# Mutations in a minibinder against an RNase H type-1 domain-containing protein

The target is an RNase H type-1 domain-containing protein from Enterococcaceae.

Target sequence: MRNFMIKINTDASTHPKHKVSVGCFIIKKEDQTIVETFPLDATDNHVAEFQTMILALEYCLQNNWQKDLIFIYSDSSIVVKSFHKRYVKKDVFLPLLSKLLVLSQEFSDLTIEWIPQESNKMADHHAKQELKKELKRQKKSPK

Starting binder sequence: MKELSIKFRRGGFEYVAYFDEEEDDFYIAVEPIKKNPTAEELEAAFKFGEKILDEFKELYEEQ

All structures and binding effects described here are predicted by computation, and none has been measured.

## Trial 1: E23W + I28F

Binder loop residue Glu23 and third-strand residue Ile28 both become aromatic. Neither has assignable contacts, because the starting design has no reliable placement on the target. The variant ranks lower than the parent sequence, meaning the best design so far, which is replaced only when outranked. Its placement is also uncertain, so contacts cannot explain the drop.

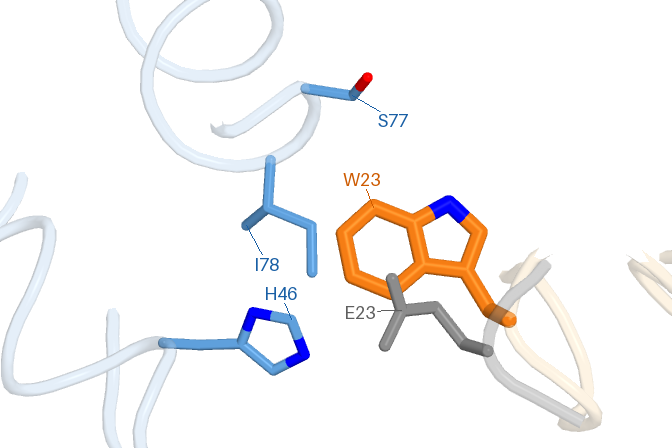
E23W near target His46, Ser77 and Ile78, with the old binder laid onto the new pose, the old side chain gray, the new one orange and target residues blue. Each close-up shows one of several predicted models, with close polar atoms joined by dashes; the description keeps to bonds found in a majority of the models.

## Trial 2: Y27V + E43W

Tyr27 in the binder's third strand shrinks to valine, and Glu43 in its first helix becomes tryptophan. Neither has a defined partner beforehand. Computed binding goes down. No dependable binding mode emerges, leaving the cause open.

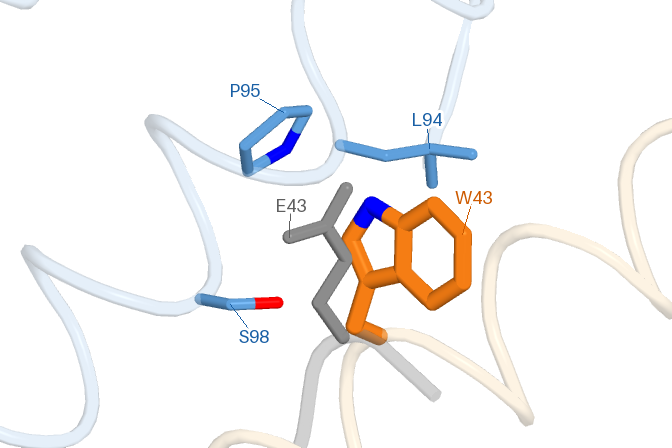
E43W near target Leu94, Pro95 and Ser98.

## Trial 3: E23D + F46W

This pair shortens binder Glu23 and enlarges the ring of Phe46 in the first helix, both without established contacts. By the model, the variant is less likely to bind. It too lacks a trustworthy placement from which to infer a reason.

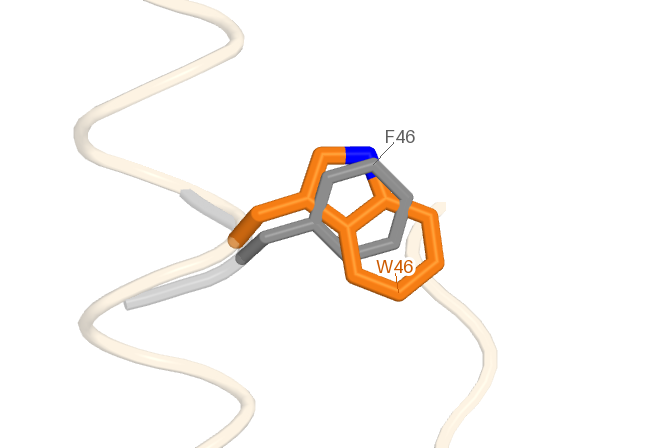
F46W, with the old binder laid onto the new pose and no target residue near enough to draw.

## Trial 4: Y27F

Binder Tyr27, still without a defined partner, loses its hydroxyl group. The variant ranks about level with the parent sequence. Phe27 rests against target Lys85 and Tyr87, but these contacts bring no clear advantage, and the mutation is not kept.

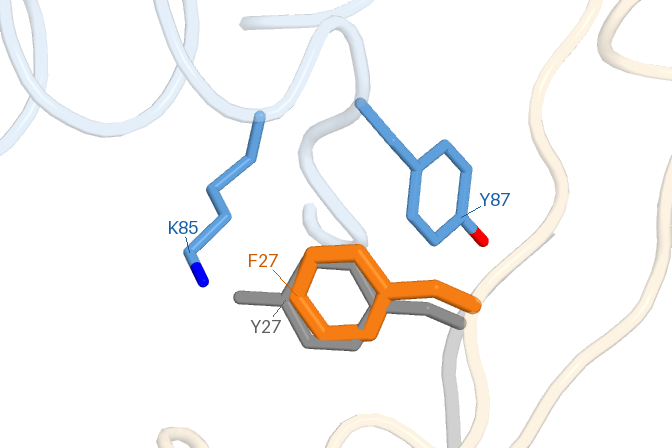
Y27F beside target Lys85 and Tyr87.

## Trial 5: P37L + L42Y

Binder loop residue Pro37 becomes leucine, and Leu42 in the first helix becomes tyrosine. Their original contacts are unresolved. Computed binding is essentially unchanged. The placement stays uncertain, and the starting design remains the parent sequence.

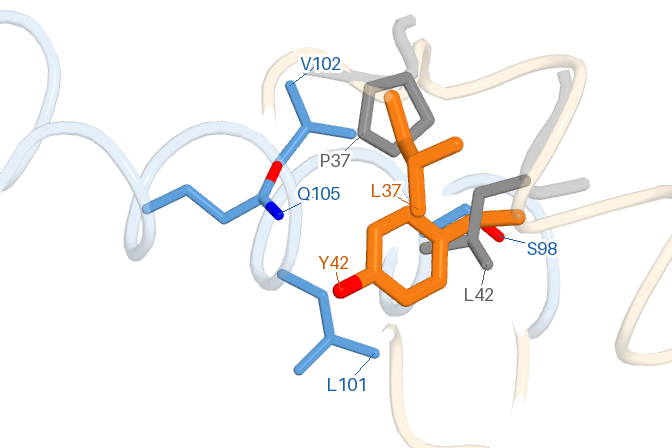
P37L + L42Y with target Ser98, Leu101, Val102 and Gln105.

## Trial 6: P32I + A39V

Isoleucine replaces Pro32 in the binder's third strand, and valine replaces Ala39 in its first helix. Neither original residue has assignable contacts. The variant ranks far higher and becomes the parent sequence.

Ile32 lies against target Leu101 and Gln105, while Val39 meets Ser98, Lys99 and Val102 along the same helical stretch of the target. The larger nonpolar side chains plausibly anchor the binder on this partly hydrophobic face, and removing proline may also regularize the strand. Because the mutations arrive together, neither can be credited alone.

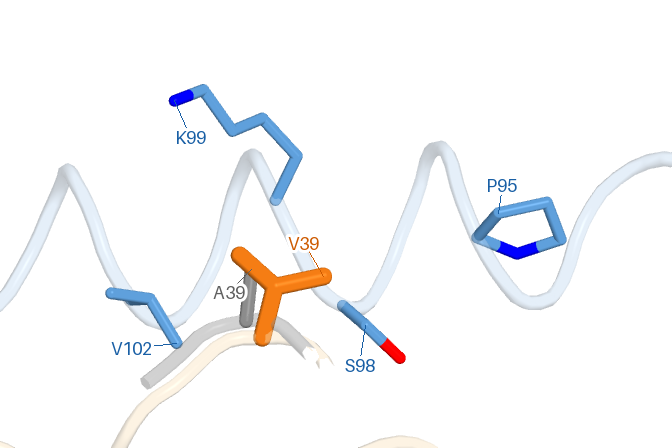
A39V with target Pro95, Ser98, Lys99 and Val102.

## Trial 7: L42M

Binder Leu42, now in contact with target Ser98, Leu101 and Val102, becomes methionine. Computed binding goes up sharply, and the mutation is carried forward.

Met42 touches the same target residues. Further along the binder helix, Glu43 gains contact with target Leu94 and Phe46 with target Ser98, while Lys47 loses its packing against target Leu94. The flexible, unbranched methionine may let the helix settle more comfortably on the surface.

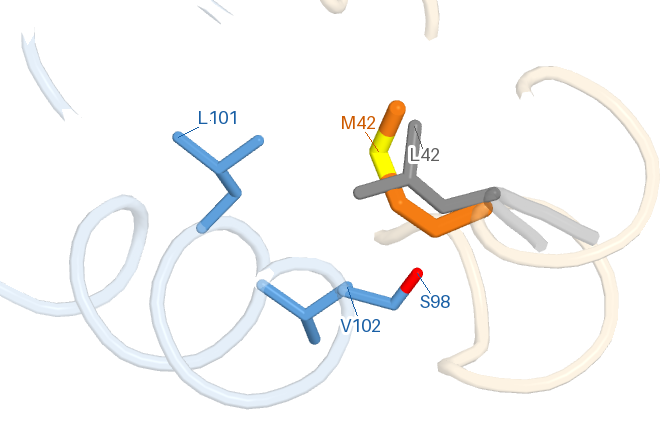
L42M with target Ser98, Leu101 and Val102.

## Trial 8: D20Q

Asp20, in the binder's second strand, forms a salt bridge with target Lys85 and is changed to neutral glutamine. The variant is far less likely to bind, by the model.

Gln20 finds no stable partner. Binder Glu22 also loses its bridge to target Lys85, and binder Glu23 and Leu53 stop packing against target Lys81 and Tyr87, respectively. The charge at position 20 therefore appears to help hold this whole region in place.

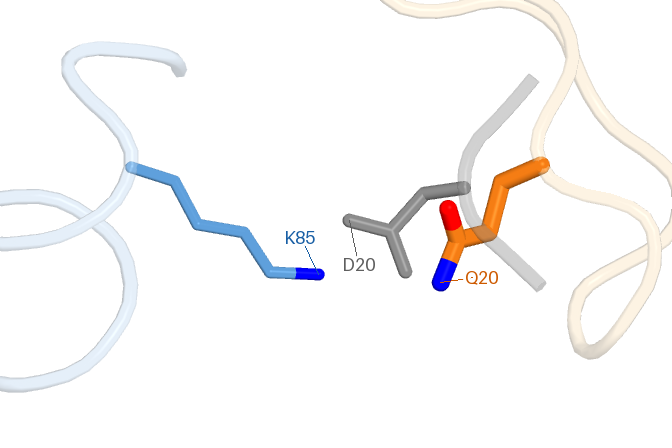
D20Q beside target Lys85.

## Trial 9: E31Y + F46I

Glu31 in the binder's third strand, salt-bridged to target Arg86, becomes tyrosine. Binder Phe46, which spans target Arg86, Leu94, Leu97, Ser98 and Leu101, becomes isoleucine. The variant ranks far lower.

Tyr31 leans on target Arg86 without pairing its charge, and Ile46 touches only target Tyr87 and Leu94. Other contacts shift: binder Val30 trades its backbone-to-backbone hydrogen bond with target Arg86 for another bond to that residue, and binder Lys47 gains a bridge to target Asp91. The change beside Arg86, a poorly fitting β-branched side chain in the helix, or both may be responsible.

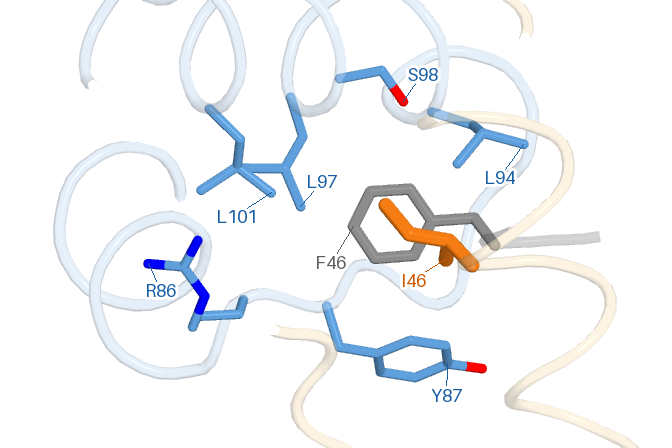
F46I with target Arg86, Tyr87, Leu94, Leu97, Ser98 and Leu101.

## Trial 10: E43N + F46V

Binder Glu43, which lies against target Leu94 and Pro95, becomes asparagine, and Phe46, seated among the target's leucines, becomes valine. Computed binding goes down steeply.

The binder adopts a different pose, in which Asn43 has no persistent contact and Val46 meets target Leu94 and Pro95. Both replacements are shorter and less favorable in a helix, which could unseat it, although their effects cannot be separated.

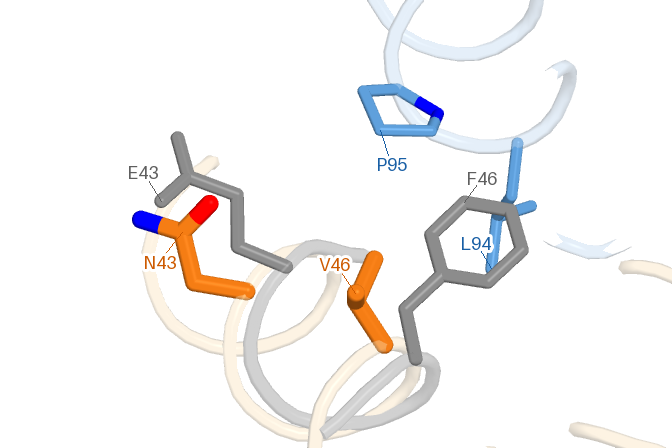
E43N + F46V near target Leu94 and Pro95, with the old binder laid onto the new pose.

## Trial 11: D25Q + K47R

Glutamine replaces Asp25 in the binder's third strand, the salt-bridge partner of target Lys89. Arginine replaces binder helix residue Lys47, which only grazes target Leu94. By the model, binding becomes much less likely.

Arg47 bridges to target Asp91 and rests on Leu94, but Gln25 merely brushes target Tyr87. Binder Glu22 loses its bridge to target Lys85, and binder Glu23 its packing against target Lys81. Disruption of this acidic segment probably outweighs the new contacts, though neither mutation is tested alone.

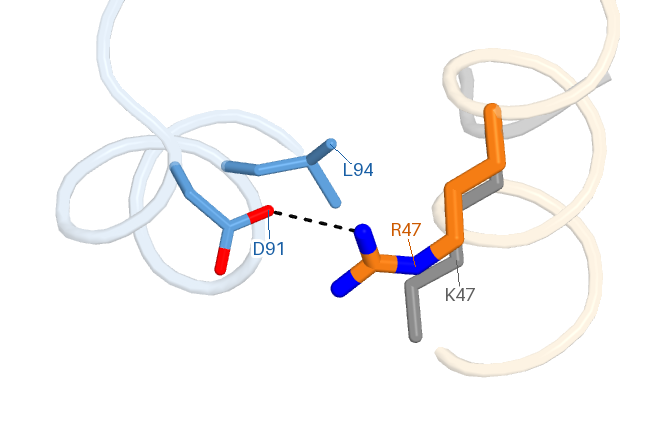
K47R with target Asp91 and Leu94.

## Trial 12: I28E

Binder Ile28, which sits against target Tyr87, becomes glutamate. The variant ranks far below the parent sequence. It can no longer be placed reliably, possibly because burying a carboxylate against an aromatic ring is costly.

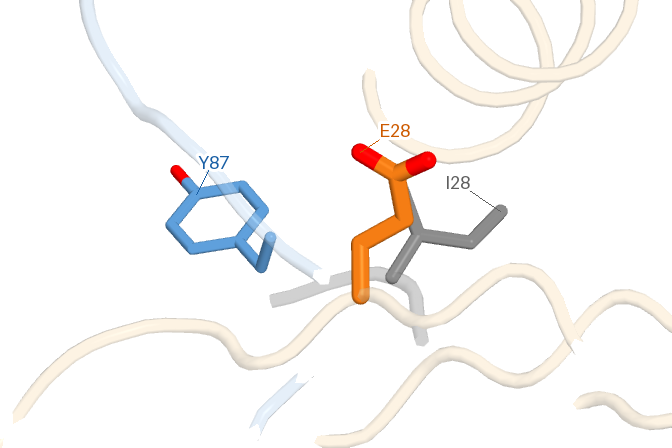
I28E near target Tyr87.

## Trial 13: I32D

Aspartate replaces binder Ile32, which contacts target Leu101 and Gln105. Computed binding drops substantially.

Asp32 forms a salt bridge with target Arg86 and a hydrogen bond with Gln105. However, binder Met42 loses target Val102, and binder Glu22 loses its bridge to target Lys85. The new polar bonds apparently cannot replace nonpolar cover over Leu101.

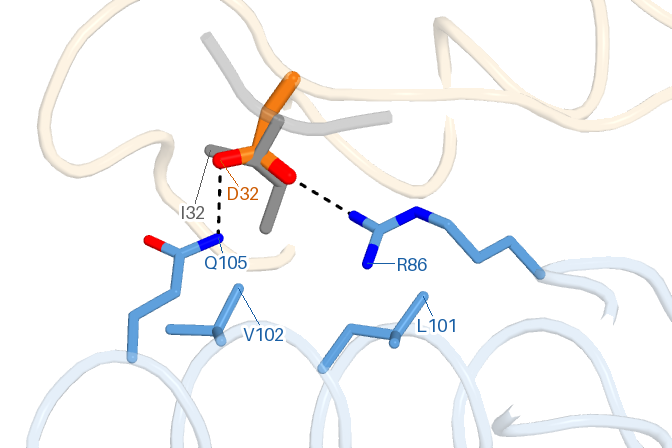
I32D with target Arg86, Leu101, Val102 and Gln105.

## Trial 14: E31L

Binder Glu31, the charge partner of target Arg86, is changed on its own to leucine. The variant is much less likely to bind, by the model. Leu31 still contacts the arginine, so the penalty may reflect the missing salt bridge, a bulky nonpolar group beside the positive charge, or both.

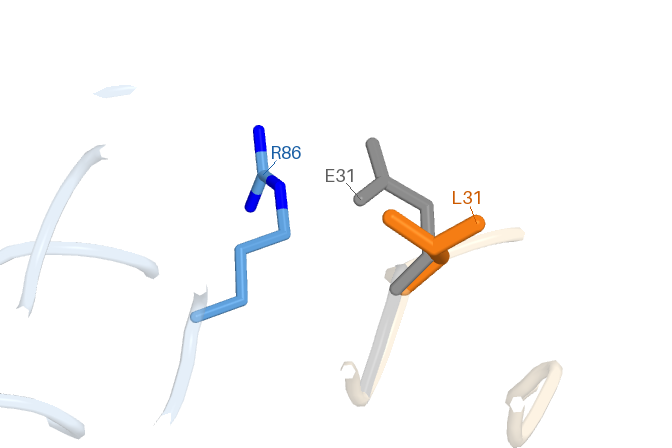
E31L beside target Arg86.

## Trial 15: E31T + E50H

Binder Glu31, bridged to target Arg86, becomes threonine. Glu50 in the binder's first helix, close to the likewise negative target Asp91, becomes histidine. The variant ranks higher, and both mutations enter the parent sequence.

Thr31 scarcely reaches target Arg86, while His50 hydrogen-bonds to the backbone of target Val88 and nestles against Lys89 and Leu94. Binder Glu43 adds a backbone hydrogen bond with target Ser98, and binder Lys47 again packs against target Leu94. Relief of charge repulsion and the new contacts plausibly offset the lost bridge, and small, polar threonine may suit the arginine better than leucine does. The share of each mutation is unknown.

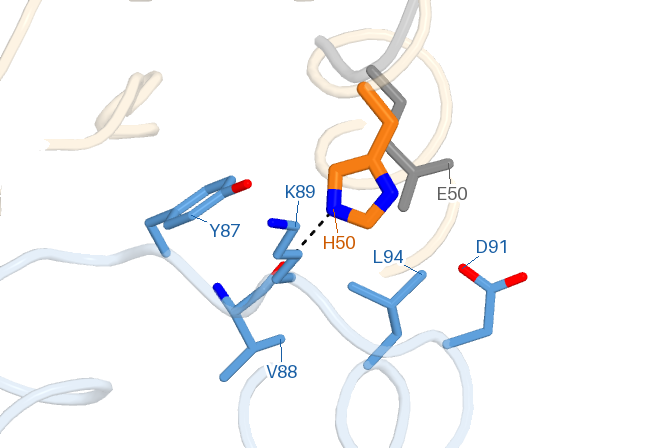
E50H with target Tyr87, Val88, Lys89, Asp91 and Leu94.

## Trial 16: I28V

Binder Ile28, against target Tyr87, is trimmed to valine. Computed binding holds about steady, and the parent sequence is retained. Val28 keeps the contact, suggesting that a slightly smaller nonpolar side chain suffices.

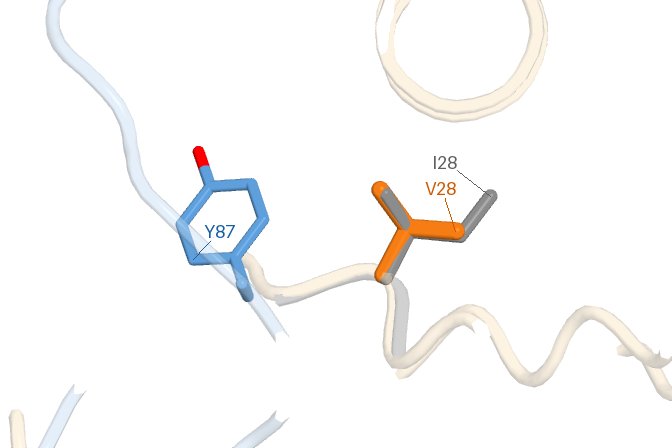
I28V beside target Tyr87.

## Trial 17: E23D

Binder Glu23, which lies along target Lys81 and pairs with its charge, is shortened to aspartate. The variant ranks about the same and is not adopted. Asp23 bridges to target Lys81 and Lys85, and binder Tyr27 gains a hydrogen bond to target Lys81. Extra polar links may add little where both lysines already have acidic partners.

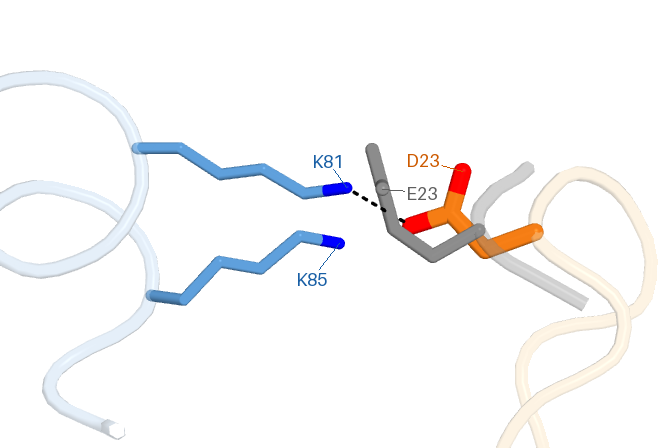
E23D with target Lys81 and Lys85.

## Trial 18: F46M

Methionine replaces binder Phe46, which touches target Arg86, Leu94, Leu97, Ser98 and Leu101. By the model, the variant is about as likely to bind, so Phe46 stays.

Met46 retains only target Leu94 and Leu97, while binder His50 gains contact with target Tyr87. An aromatic ring thus seems dispensable. Methionine's reach and compatibility with helices may distinguish it from isoleucine and valine, although those appear only alongside other mutations.

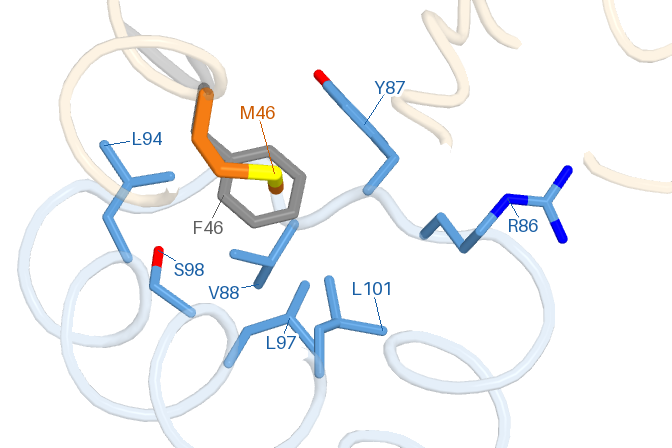
F46M with target Arg86, Tyr87, Val88, Leu94, Leu97, Ser98 and Leu101.

## Trial 19: E23D + Y27I

Binder Glu23, paired with target Lys81, becomes aspartate, and binder Tyr27, against target Lys85 and Tyr87, becomes isoleucine. Computed binding shows little change, and neither mutation is kept. Asp23 bridges both lysines and Ile27 preserves the tyrosine's contacts, while binder Lys47 loses its packing against target Leu94. Position 27 appears to tolerate nonaromatic packing.

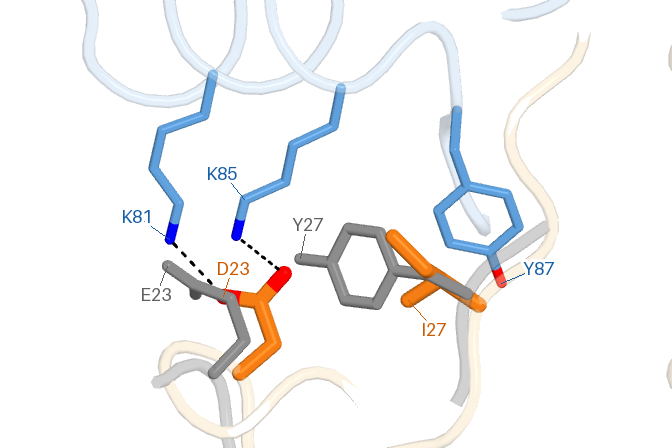
E23D + Y27I with target Lys81, Lys85 and Tyr87.

## E31T + P32I + A39V + L42M + E50H

The best design overall comes from trial 15. It ranks far higher than the starting design and has a confidently predicted interface.

Final binder sequence: MKELSIKFRRGGFEYVAYFDEEEDDFYIAVTIIKKNPTVEEMEAAFKFGHKILDEFKELYEEQ

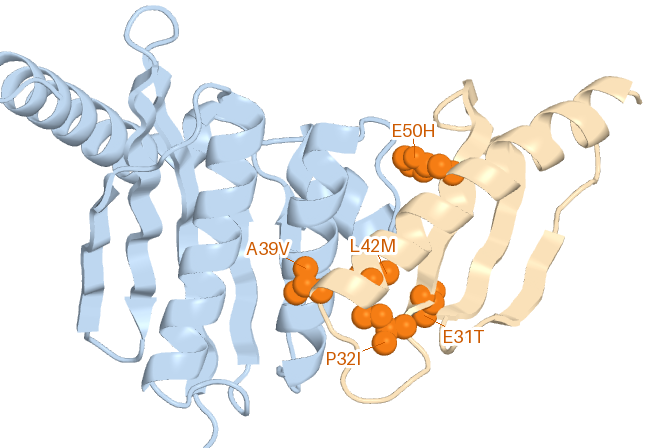
The final complex, with the target pale blue, the binder pale orange and side chains that differ from the start as orange spheres.

Against the target's helical face from Leu94 to Gln105, the predictions favor nonpolar binder side chains: Ile32 and Val39 as a pair, methionine over leucine at 42, and phenylalanine or methionine at 46. Around target Tyr87, they favor isoleucine or valine at binder position 28, with further packing from Leu53 and the more tolerant position 27. Binder Val30 adds a backbone-to-backbone hydrogen bond with target Arg86.

The target's lysines are best met by acids, with binder Asp20 and Glu22 facing Lys85, either acid at 23 facing Lys81, and Asp25 facing Lys89. Near target Asp91, binder His50 is favored over glutamate, at least together with Thr31.

The predictions disfavor acids at binder positions 28 and 32, glutamine in place of Asp20, and leucine at 31. Less certainly, because the evidence comes from paired mutations, they also argue against tyrosine at 31, neutralizing Asp25, asparagine at 43 and β-branched residues at 46.